# Designing a minibinder for ApaG

How does a small protein grip an exposed β-sheet? This site on the bacterial protein ApaG mixes nonpolar patches with polar side chains and backbone groups, and a binder must compensate for the water it displaces from them. Everything said here about binding comes from computed structures, not measurements.

Target sequence: MHTTDSQPSARPDTPPDIEVIAVPTFLAQHSDVTQNRFVFAYSITLHNRGHEAARLLERHWIITHADGQTEVVRGPGVVGEQPLLEPGASYTYSSGAVIPTPVGTMHGDYLFVRANGERFTVPIPSFTLSIPRVLH

Starting binder, our first parent sequence: MEEKYKKLKKLLKKLAKKGYKIPESVKEEAKELGLPEPDNGSGLSIPSSEEGVDNLSKQELEAIYIIFEPFMKEIEKKLNE

The predicted pose of the binder on its target:
């Protein structure tokens, strides 16, 4: 029987083949505190450090507001694209989030597939959405 | 609301179908206002296909709408020239 882990996969500290870098920015000009509307952009860079190409299939986001409520976004692609990342390649995209609190967090994962059909997930490290100088 | 998202989706699909780059005048106006540029290079990314537009979530459409709304009429005008 052929398995997806032809070598031991019990290396918990091994960096993933796809590196995820998230950079959020508060968009004060689009936000409205009187309406509890806080708008953020976030830039995501995906970098394939592996030796095999992988195609992004789905995004999965968990957005948590400061009051503890969550929103889940799941669907095909990112910004309507399913990029193929060749070894060494990077892909950068930007999207937005609107939350009803001045602080929140985002985390999640991406689903990728290799040419041989193997699917794997890549975690998106948690990052904070916050307006400047908010202490609550 | 949902009607405003339908209008936005129609515009985004026109952009995707035409392979359209955002007009330079709209980019200049966004810069003067301190807004992200309404394209996929320096601000919010937009899909390159109609299917891609249909794959956007409501949360994502809301963000795009808020940022893109000031420019929608100018973009529509340029698309019809």
């Amino acid at each position: 029987m052929h398995t997806t882990d032809s070598q031991p996969s019990a290396r918990p500290d091994t960096p993933p083949d796809i590196e995820v870098i998230a950079v959020p920015t508060f968009l004060a000009q689009h936000s409205d505190v009187t309406q509890n509307r806080f708008v953020f952009a976030y830039s995501i860079t995906l970098h394939n450090r592996g030796h095999e190409a992988a195609r992004l299939l789905e995004r999965h986001w968990i957005i948590t507001h400061a009051d503890g409520q969550t929103e889940v976004v799941r669907g095909p692609g990112v910004v309507g694209e399913q990029p193929l990342l060749e070894p060494g390649a990077s892909y950068t995209y930007s999207s937005g989030a609107v939350i009803p609190t001045p602080v929140g967090t985002m985390h999640g994962d991406y689903l990728f597939v290799r040419a041989n059909g193997e699917r794997f997930t890549v975690p998106i490290p948690s990052f904070t959405l916050s307006i400047p100088r908010v202490l609550h | 609301m949902e009607e405003k998202y339908k209008k936005l989706k129609k515009l985004l699909k026109k952009l995707a179908k035409k392979g359209y780059k955002i007009p330079e005048s709209v980019k200049e106006e966004a810069k003067e206002l301190g807004l992200p540029e309404p394209d996929n290079g320096s601000g919010l990314s937009i899909p390159s296909s109609e299917e891609g537009v249909d794959n956007l979530s409501k949360q994502e459409l809301e963000a795009i709408y808020i940022i893109f709304e000031p420019f929608m009429k100018e973009i529509e005008k340029k698309l019809n020239e």

Each step mutates the parent sequence, the best design so far, and is compared with it.

## 1. N55→Y

Binder loop-adjacent helix residue N55 rests on target P76, and its backbone hydrogen-bonds to target R59. If it became tyrosine, would binding suffer?

No, predicted binding improves. Y55 keeps both contacts and reaches target G80, probably because a flat ring suits a proline and glycine surface. The mutation joins the parent sequence.

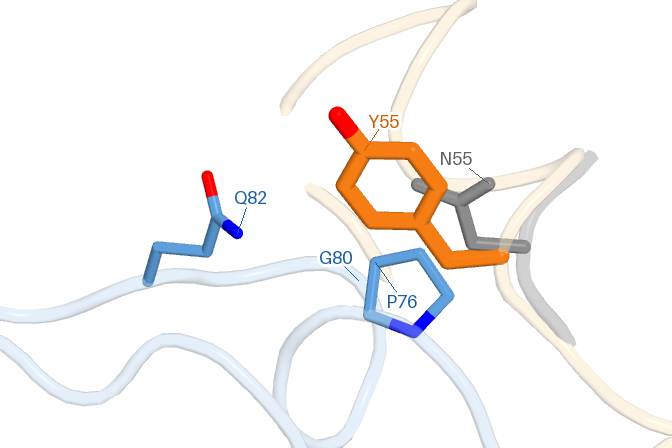
N55→Y beside target P76, G80 and Q82, with the old side chain gray, the new one orange and target residues blue. In every panel, a dashed line is a polar contact in that particular model; a bond that most other predictions lack is treated as absent in the text.

## 2. D39→N

Binder loop residue D39 grazes target T92. What is your best estimate: does asparagine strengthen, weaken or preserve binding?

It preserves it, by this prediction. N39 makes no lasting contact, so the charge seems unimportant in this pose. The parent sequence stands.

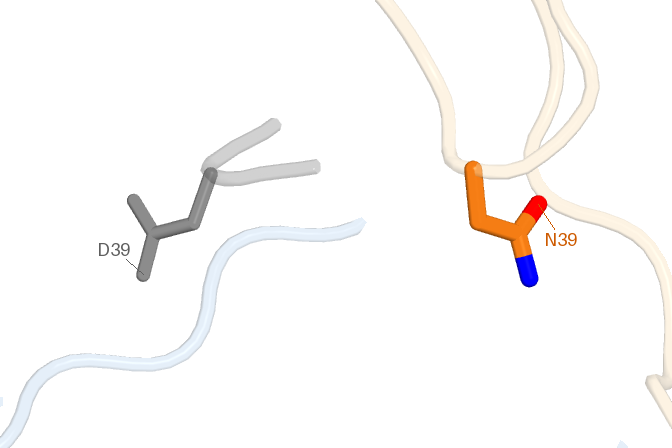
D39→N with the old binder overlaid on the new pose and no target residue near enough to draw.

## 3. G34→S, D39→Q, L56→T, I66→E

In the binder's loops, G34 has no stable contact, D39 skims target T92 and L56 lies against target V79. Helical I66 meets target H30, R37, V39 and V98. Which bin fits these mutations: stronger binder, weaker binder or no change?

Much weaker, as modelled, and they are dropped. No reliable pose emerges. Placing a charge against two valines could be costly, but no single mutation can be blamed.

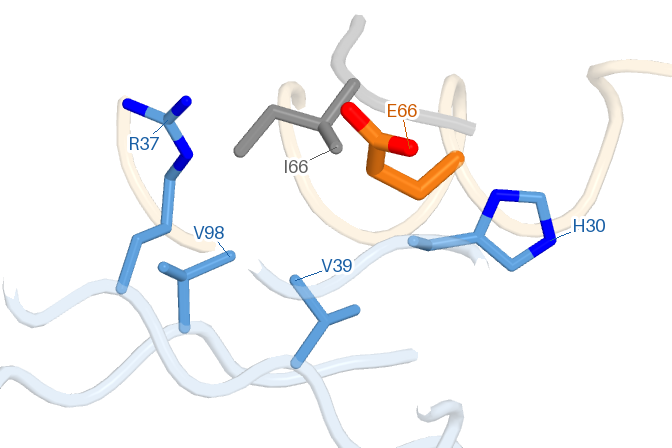
I66→E with target H30, R37, V39 and V98.

## 4. P38→T, S48→K, A63→F

In the binder's loops, P38 makes no regular contact and S48 hydrogen-bonds to target E81. Helical A63 sits on target G96. Would these mutations disrupt binding?

No, they enhance predicted binding, and all are carried forward. F63 spreads over target L27, V39, A41, S95 and G96, plausibly filling space that alanine leaves empty. T38 meets target Y93, K48 keeps the backbone bond to E81, and binder D39 now pairs with the backbone of target T92. Any of these could contribute.

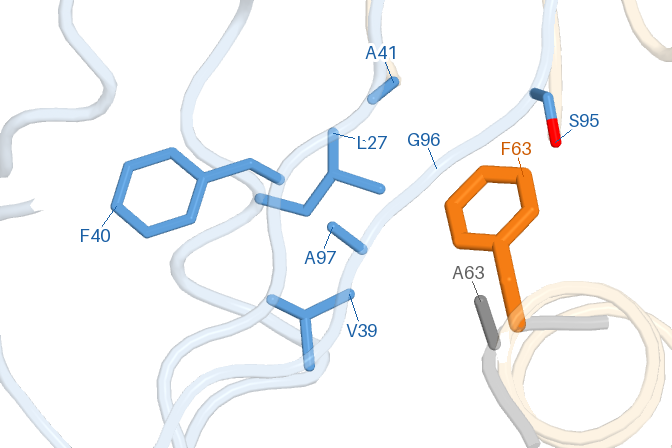
A63→F among target L27, V39, F40, A41, S95, G96 and A97.

## 5. E28→K, D39→N, E60→D, I64→L

Binder D39 lies along target Y91 and T92, and helical E60 forms a salt bridge with target R59. Binder E28 and I64, also helical, have no steady contacts. Do these mutations help or hurt?

They help, in the model, and enter the parent sequence. The shorter D60 keeps the bridge and adds a hydrogen bond to target S95. N39 retains its pairing, K28 and L64 stay off the interface, and binder L35 and P36 settle on target T25 and V23. The credit cannot be divided.

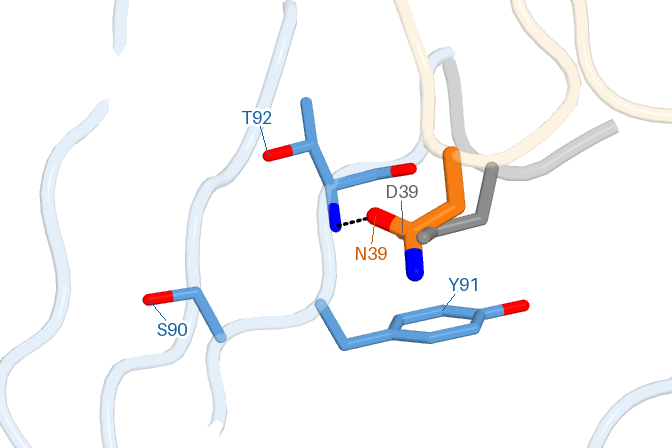
D39→N beside target S90, Y91 and T92.

## 6. E29→Q, L33→Y, F63→L

On the binder's helices, E29 hydrogen-bonds to target H30, L33 covers target L27, Q29 and H30, and F63 covers target A41, S95 and G96. Would binding suffer with these mutations?

Yes, it is predicted to suffer, so we leave them. Y33 takes over hydrogen bonding to H30, while L63 trades G96 for target S94. Losing the ring may matter, though it is one change among several.

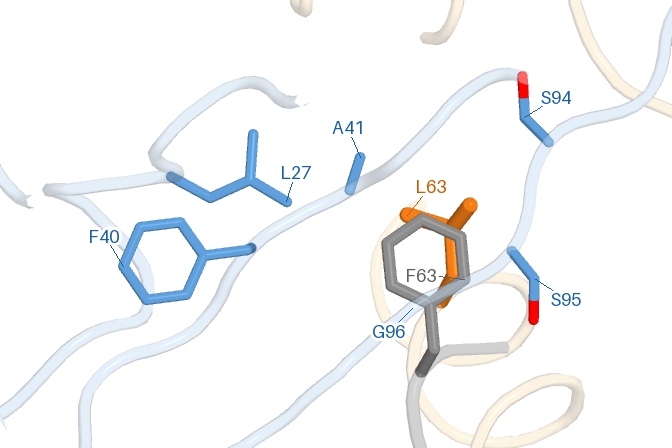
F63→L with target L27, F40, A41, S94, S95 and G96.

## 7. F71→Y

Binder F71 sits in the last helix without a persistent target contact. Would you estimate that tyrosine strengthens, weakens or preserves binding?

Computed binding is preserved. Y71 also stays clear of the target, presumably leaving its hydroxyl nothing to add. We keep phenylalanine.

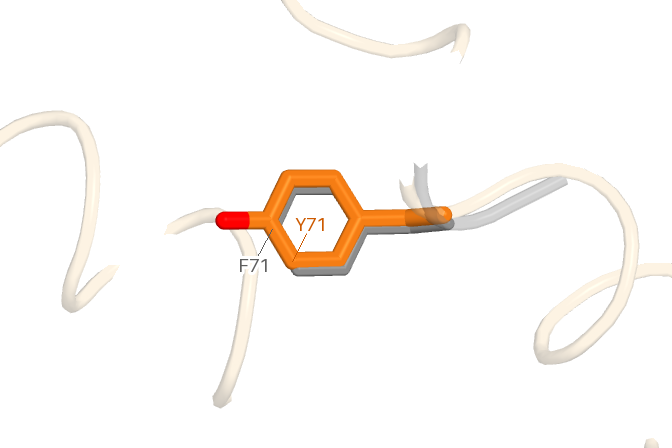
F71→Y, with no target residue close enough to show.

## 8. L44→S

Binder loop residue L44 only brushes target S94. Where does serine belong: stronger binder, weaker binder or no change?

A far weaker binder, by prediction, so leucine stays. S44 lightly touches target V79 and Y91 through S94, while binder L35, P36 and T38 lose contacts. Its own contacts do not explain the drop; leucine may support the loop's shape.

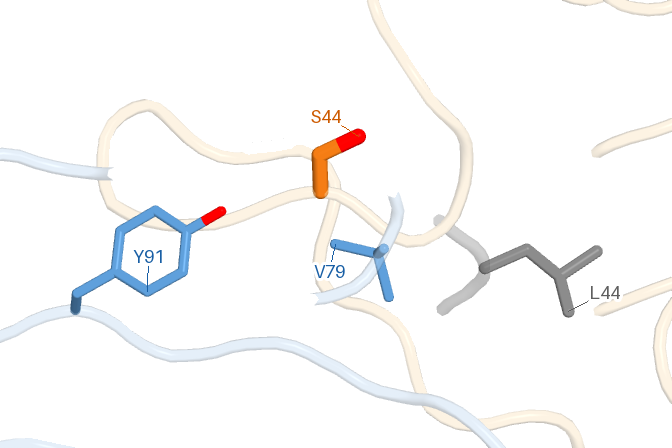
L44→S near target V79 and Y91, with the old binder overlaid on the new pose.

## 9. S45→I

Binder S45, in the same loop, touches target V79 and hydrogen-bonds to target S94 through both backbone and side chain. Would isoleucine disrupt binding?

Yes, modelled binding is severely disrupted, and serine stays. I45 touches more of the target, including V78, Y93 and S95, and has a backbone bond to S94. But it lacks a hydroxyl, and extra packing apparently cannot replace a small polar side chain here.

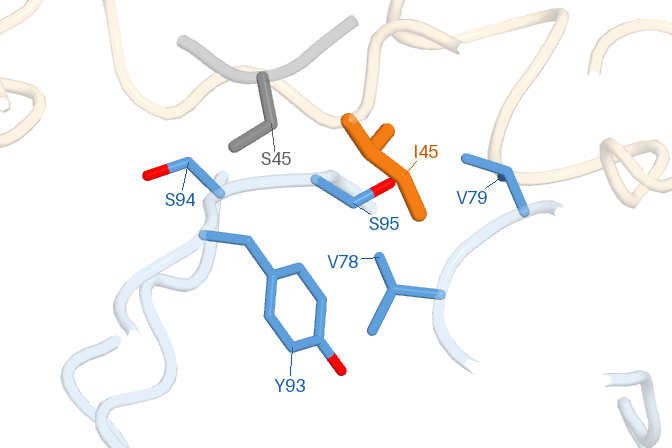
S45→I among target V78, V79, Y93, S94 and S95.

## 10. I46→T

Binder loop residue I46 makes only glancing contact with target V79 and E81. Does threonine help or hurt?

It hurts predicted binding and is set aside. T46 touches the same residues just as lightly, but binder G43 loses its bond to target S94. The effect may be indirect, through loop shape.

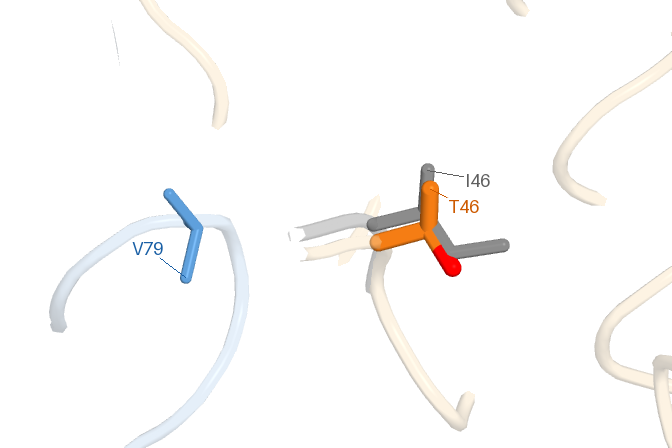
I46→T beside target V79.

## 11. P47→M, Y55→R, L56→Y, Q59→S

Binder P47, Y55 and L56 together cover target P76, V79 and G80. Binder Q59, in the last helix, hydrogen-bonds to target E71 and the V98 backbone. If all four changed, would binding suffer?

Yes, greatly, in the model, and the parent sequence stands. Y56 still meets V79, but M47 leaves it, R55 retains only P76, and S59 loses both bonds, probably for lack of reach. The cost may be shared.

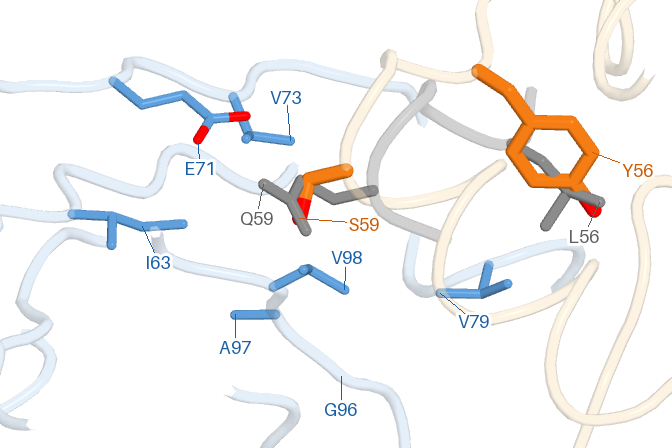
Q59→S and L56→Y with target I63, E71, V73, V79, G96, A97 and V98.

## 12. S45→M, Y55→E, F63→I

Binder S45 bonds to target S94, Y55 contacts target R59, P76 and G80, and F63 spans target A41, S95 and G96. By your estimate, do these mutations strengthen, weaken or preserve binding?

They weaken it sharply, by this computation, and are discarded. M45 loses the S94 bonds, E55 keeps only P76, and binder I63 keeps only G96. Losing the serine hydroxyl echoes step 9, though both rings go too.

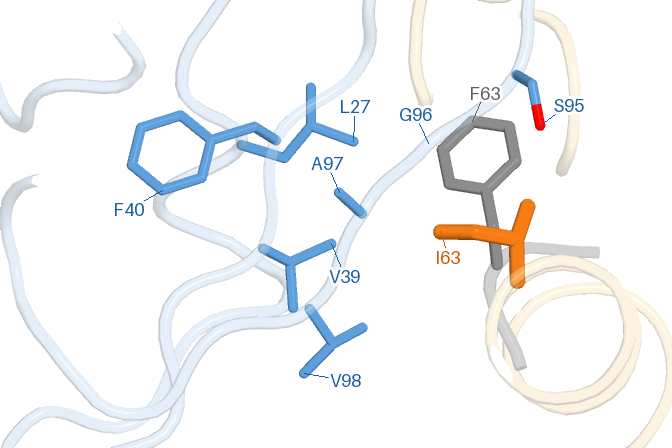
F63→I with target L27, V39, F40, S95, G96, A97 and V98.

## 13. I46→A, Y55→W, F63→I

Binder I46 skims target V79 and E81, Y55 lies over target P76 and G80, and F63 reaches from target A41 to G96. How would you sort this set: stronger, weaker or unchanged?

Weaker, as predicted, so it is not kept. W55 retains tyrosine's contacts and adds target Q82, A46 still touches lightly, and binder I63 loses A41. Tryptophan may be tolerable, with its companions bearing the cost, but it is never tested alone.

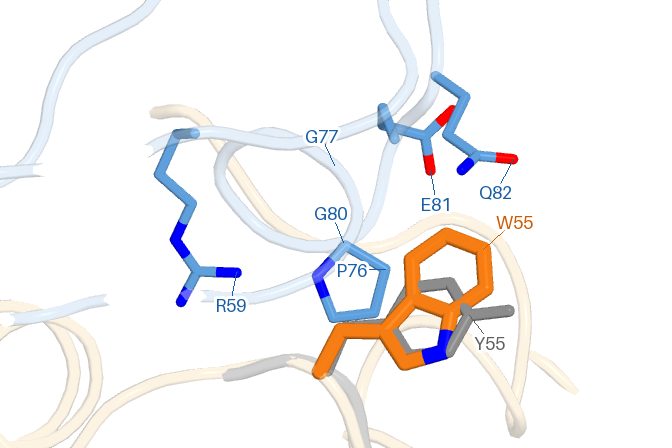
Y55→W beside target R59, P76, G77, G80, E81 and Q82.

## 14. T38→G, K48→V, F63→V

Binder T38 rests on target T92 and Y93, K48 on target E81, and F63 on target A41, S95 and G96. Would these mutations disrupt binding?

Yes, predicted binding falls steeply, and we drop them. V48 keeps the E81 contacts, but G38 merely grazes target S94, and V63 touches just target G96 and A97. Smaller side chains probably leave the sheet poorly covered.

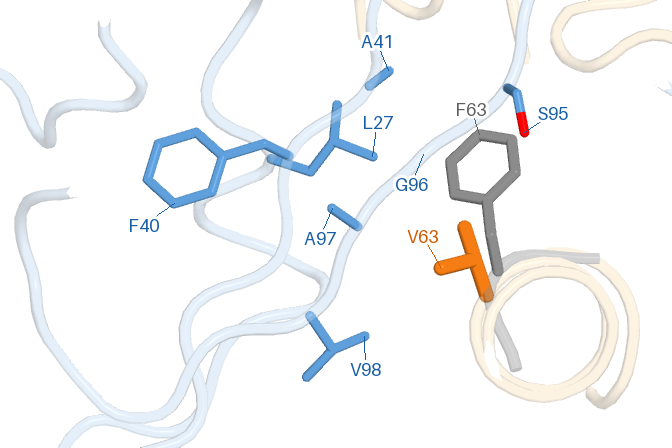
F63→V with target L27, F40, A41, S95, G96, A97 and V98.

## 15. L56→R

Binder loop residue L56 leans on target V79. Does arginine help or hurt?

It hurts badly, in the model, and leucine stays. R56 still touches V79, but binder S45 loses its backbone bond to target S94. A positive charge near target R59 is probably a poor substitute for compact nonpolar packing.

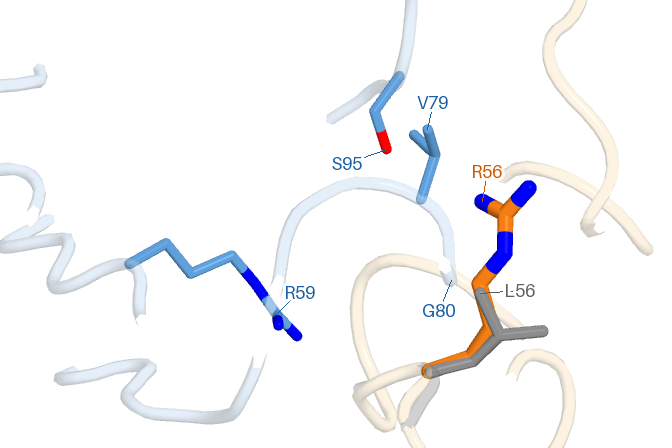
L56→R with target R59, V79, G80 and S95.

## 16. F63→M

Binder F63 lies across target A41, S95 and G96. With methionine there, would binding suffer?

Yes, computed binding suffers, and phenylalanine stays. M63 keeps those contacts and adds target L27, yet hydrogen bonds from binder E29 and S45 disappear. A rigid ring may seat the binder better than a flexible chain, consistent with the weaker leucine, isoleucine and valine designs.

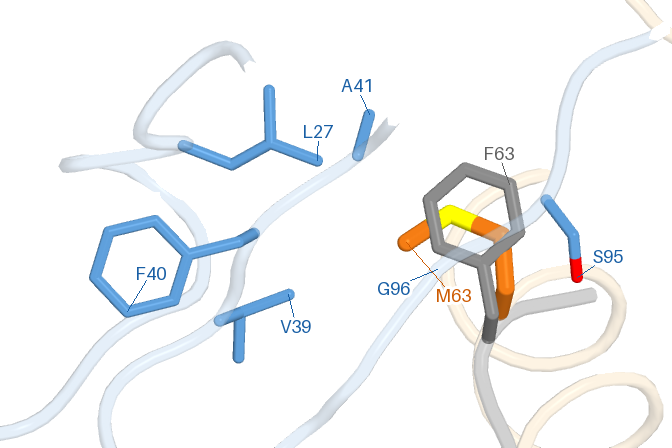
F63→M among target L27, V39, F40, A41, S95 and G96.

## What ApaG asks of a binder

The best design comes from step 5. It carries E28→K, P38→T, D39→N, S48→K, N55→Y, E60→D, F63→A's reverse, namely A63→F, and I64→L, and is predicted to bind far better than the start, with a confidently modelled interface.

Final binder: MEEKYKKLKKLLKKLAKKGYKIPESVKKEAKELGLPETNNGSGLSIPKSEEGVDYLSKQDLEFLYIIFEPFMKEIEKKLNE

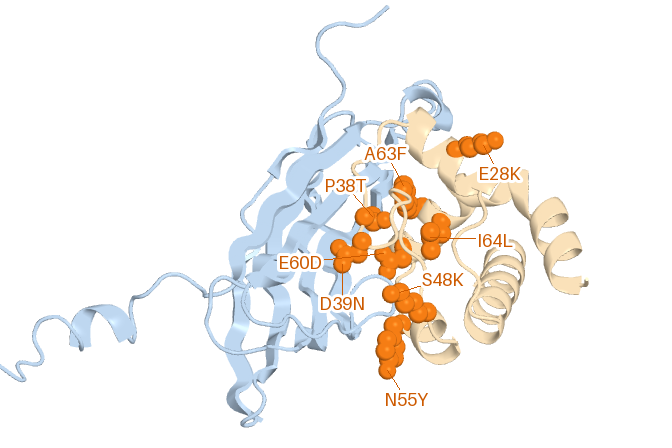
The final complex, with the target pale blue, the binder pale orange and side chains that differ from the start as orange spheres.

The predictions favor aromatic rings over the target's glycines: binder Y55 on P76 and G80, and F63 on A41, S95 and G96. They favor a small hydroxyl at binder 45 for target S94, and leucine at 56 against target V79. Binder L44 and I46 are best kept hydrophobic despite their slight contact.

Other features have less direct support: binder T38 and N39 along target Y91 to Y93, Q59 reaching target E71 and V98, an acid at 60 for target R59, and nonpolar I66 against target H30 and V39.

The predictions argue against a bulky nonpolar residue at binder 45, polar replacements at 44 and 46, arginine at 56, and giving up the ring at 63. Touching more of the target does not, by itself, improve predicted binding.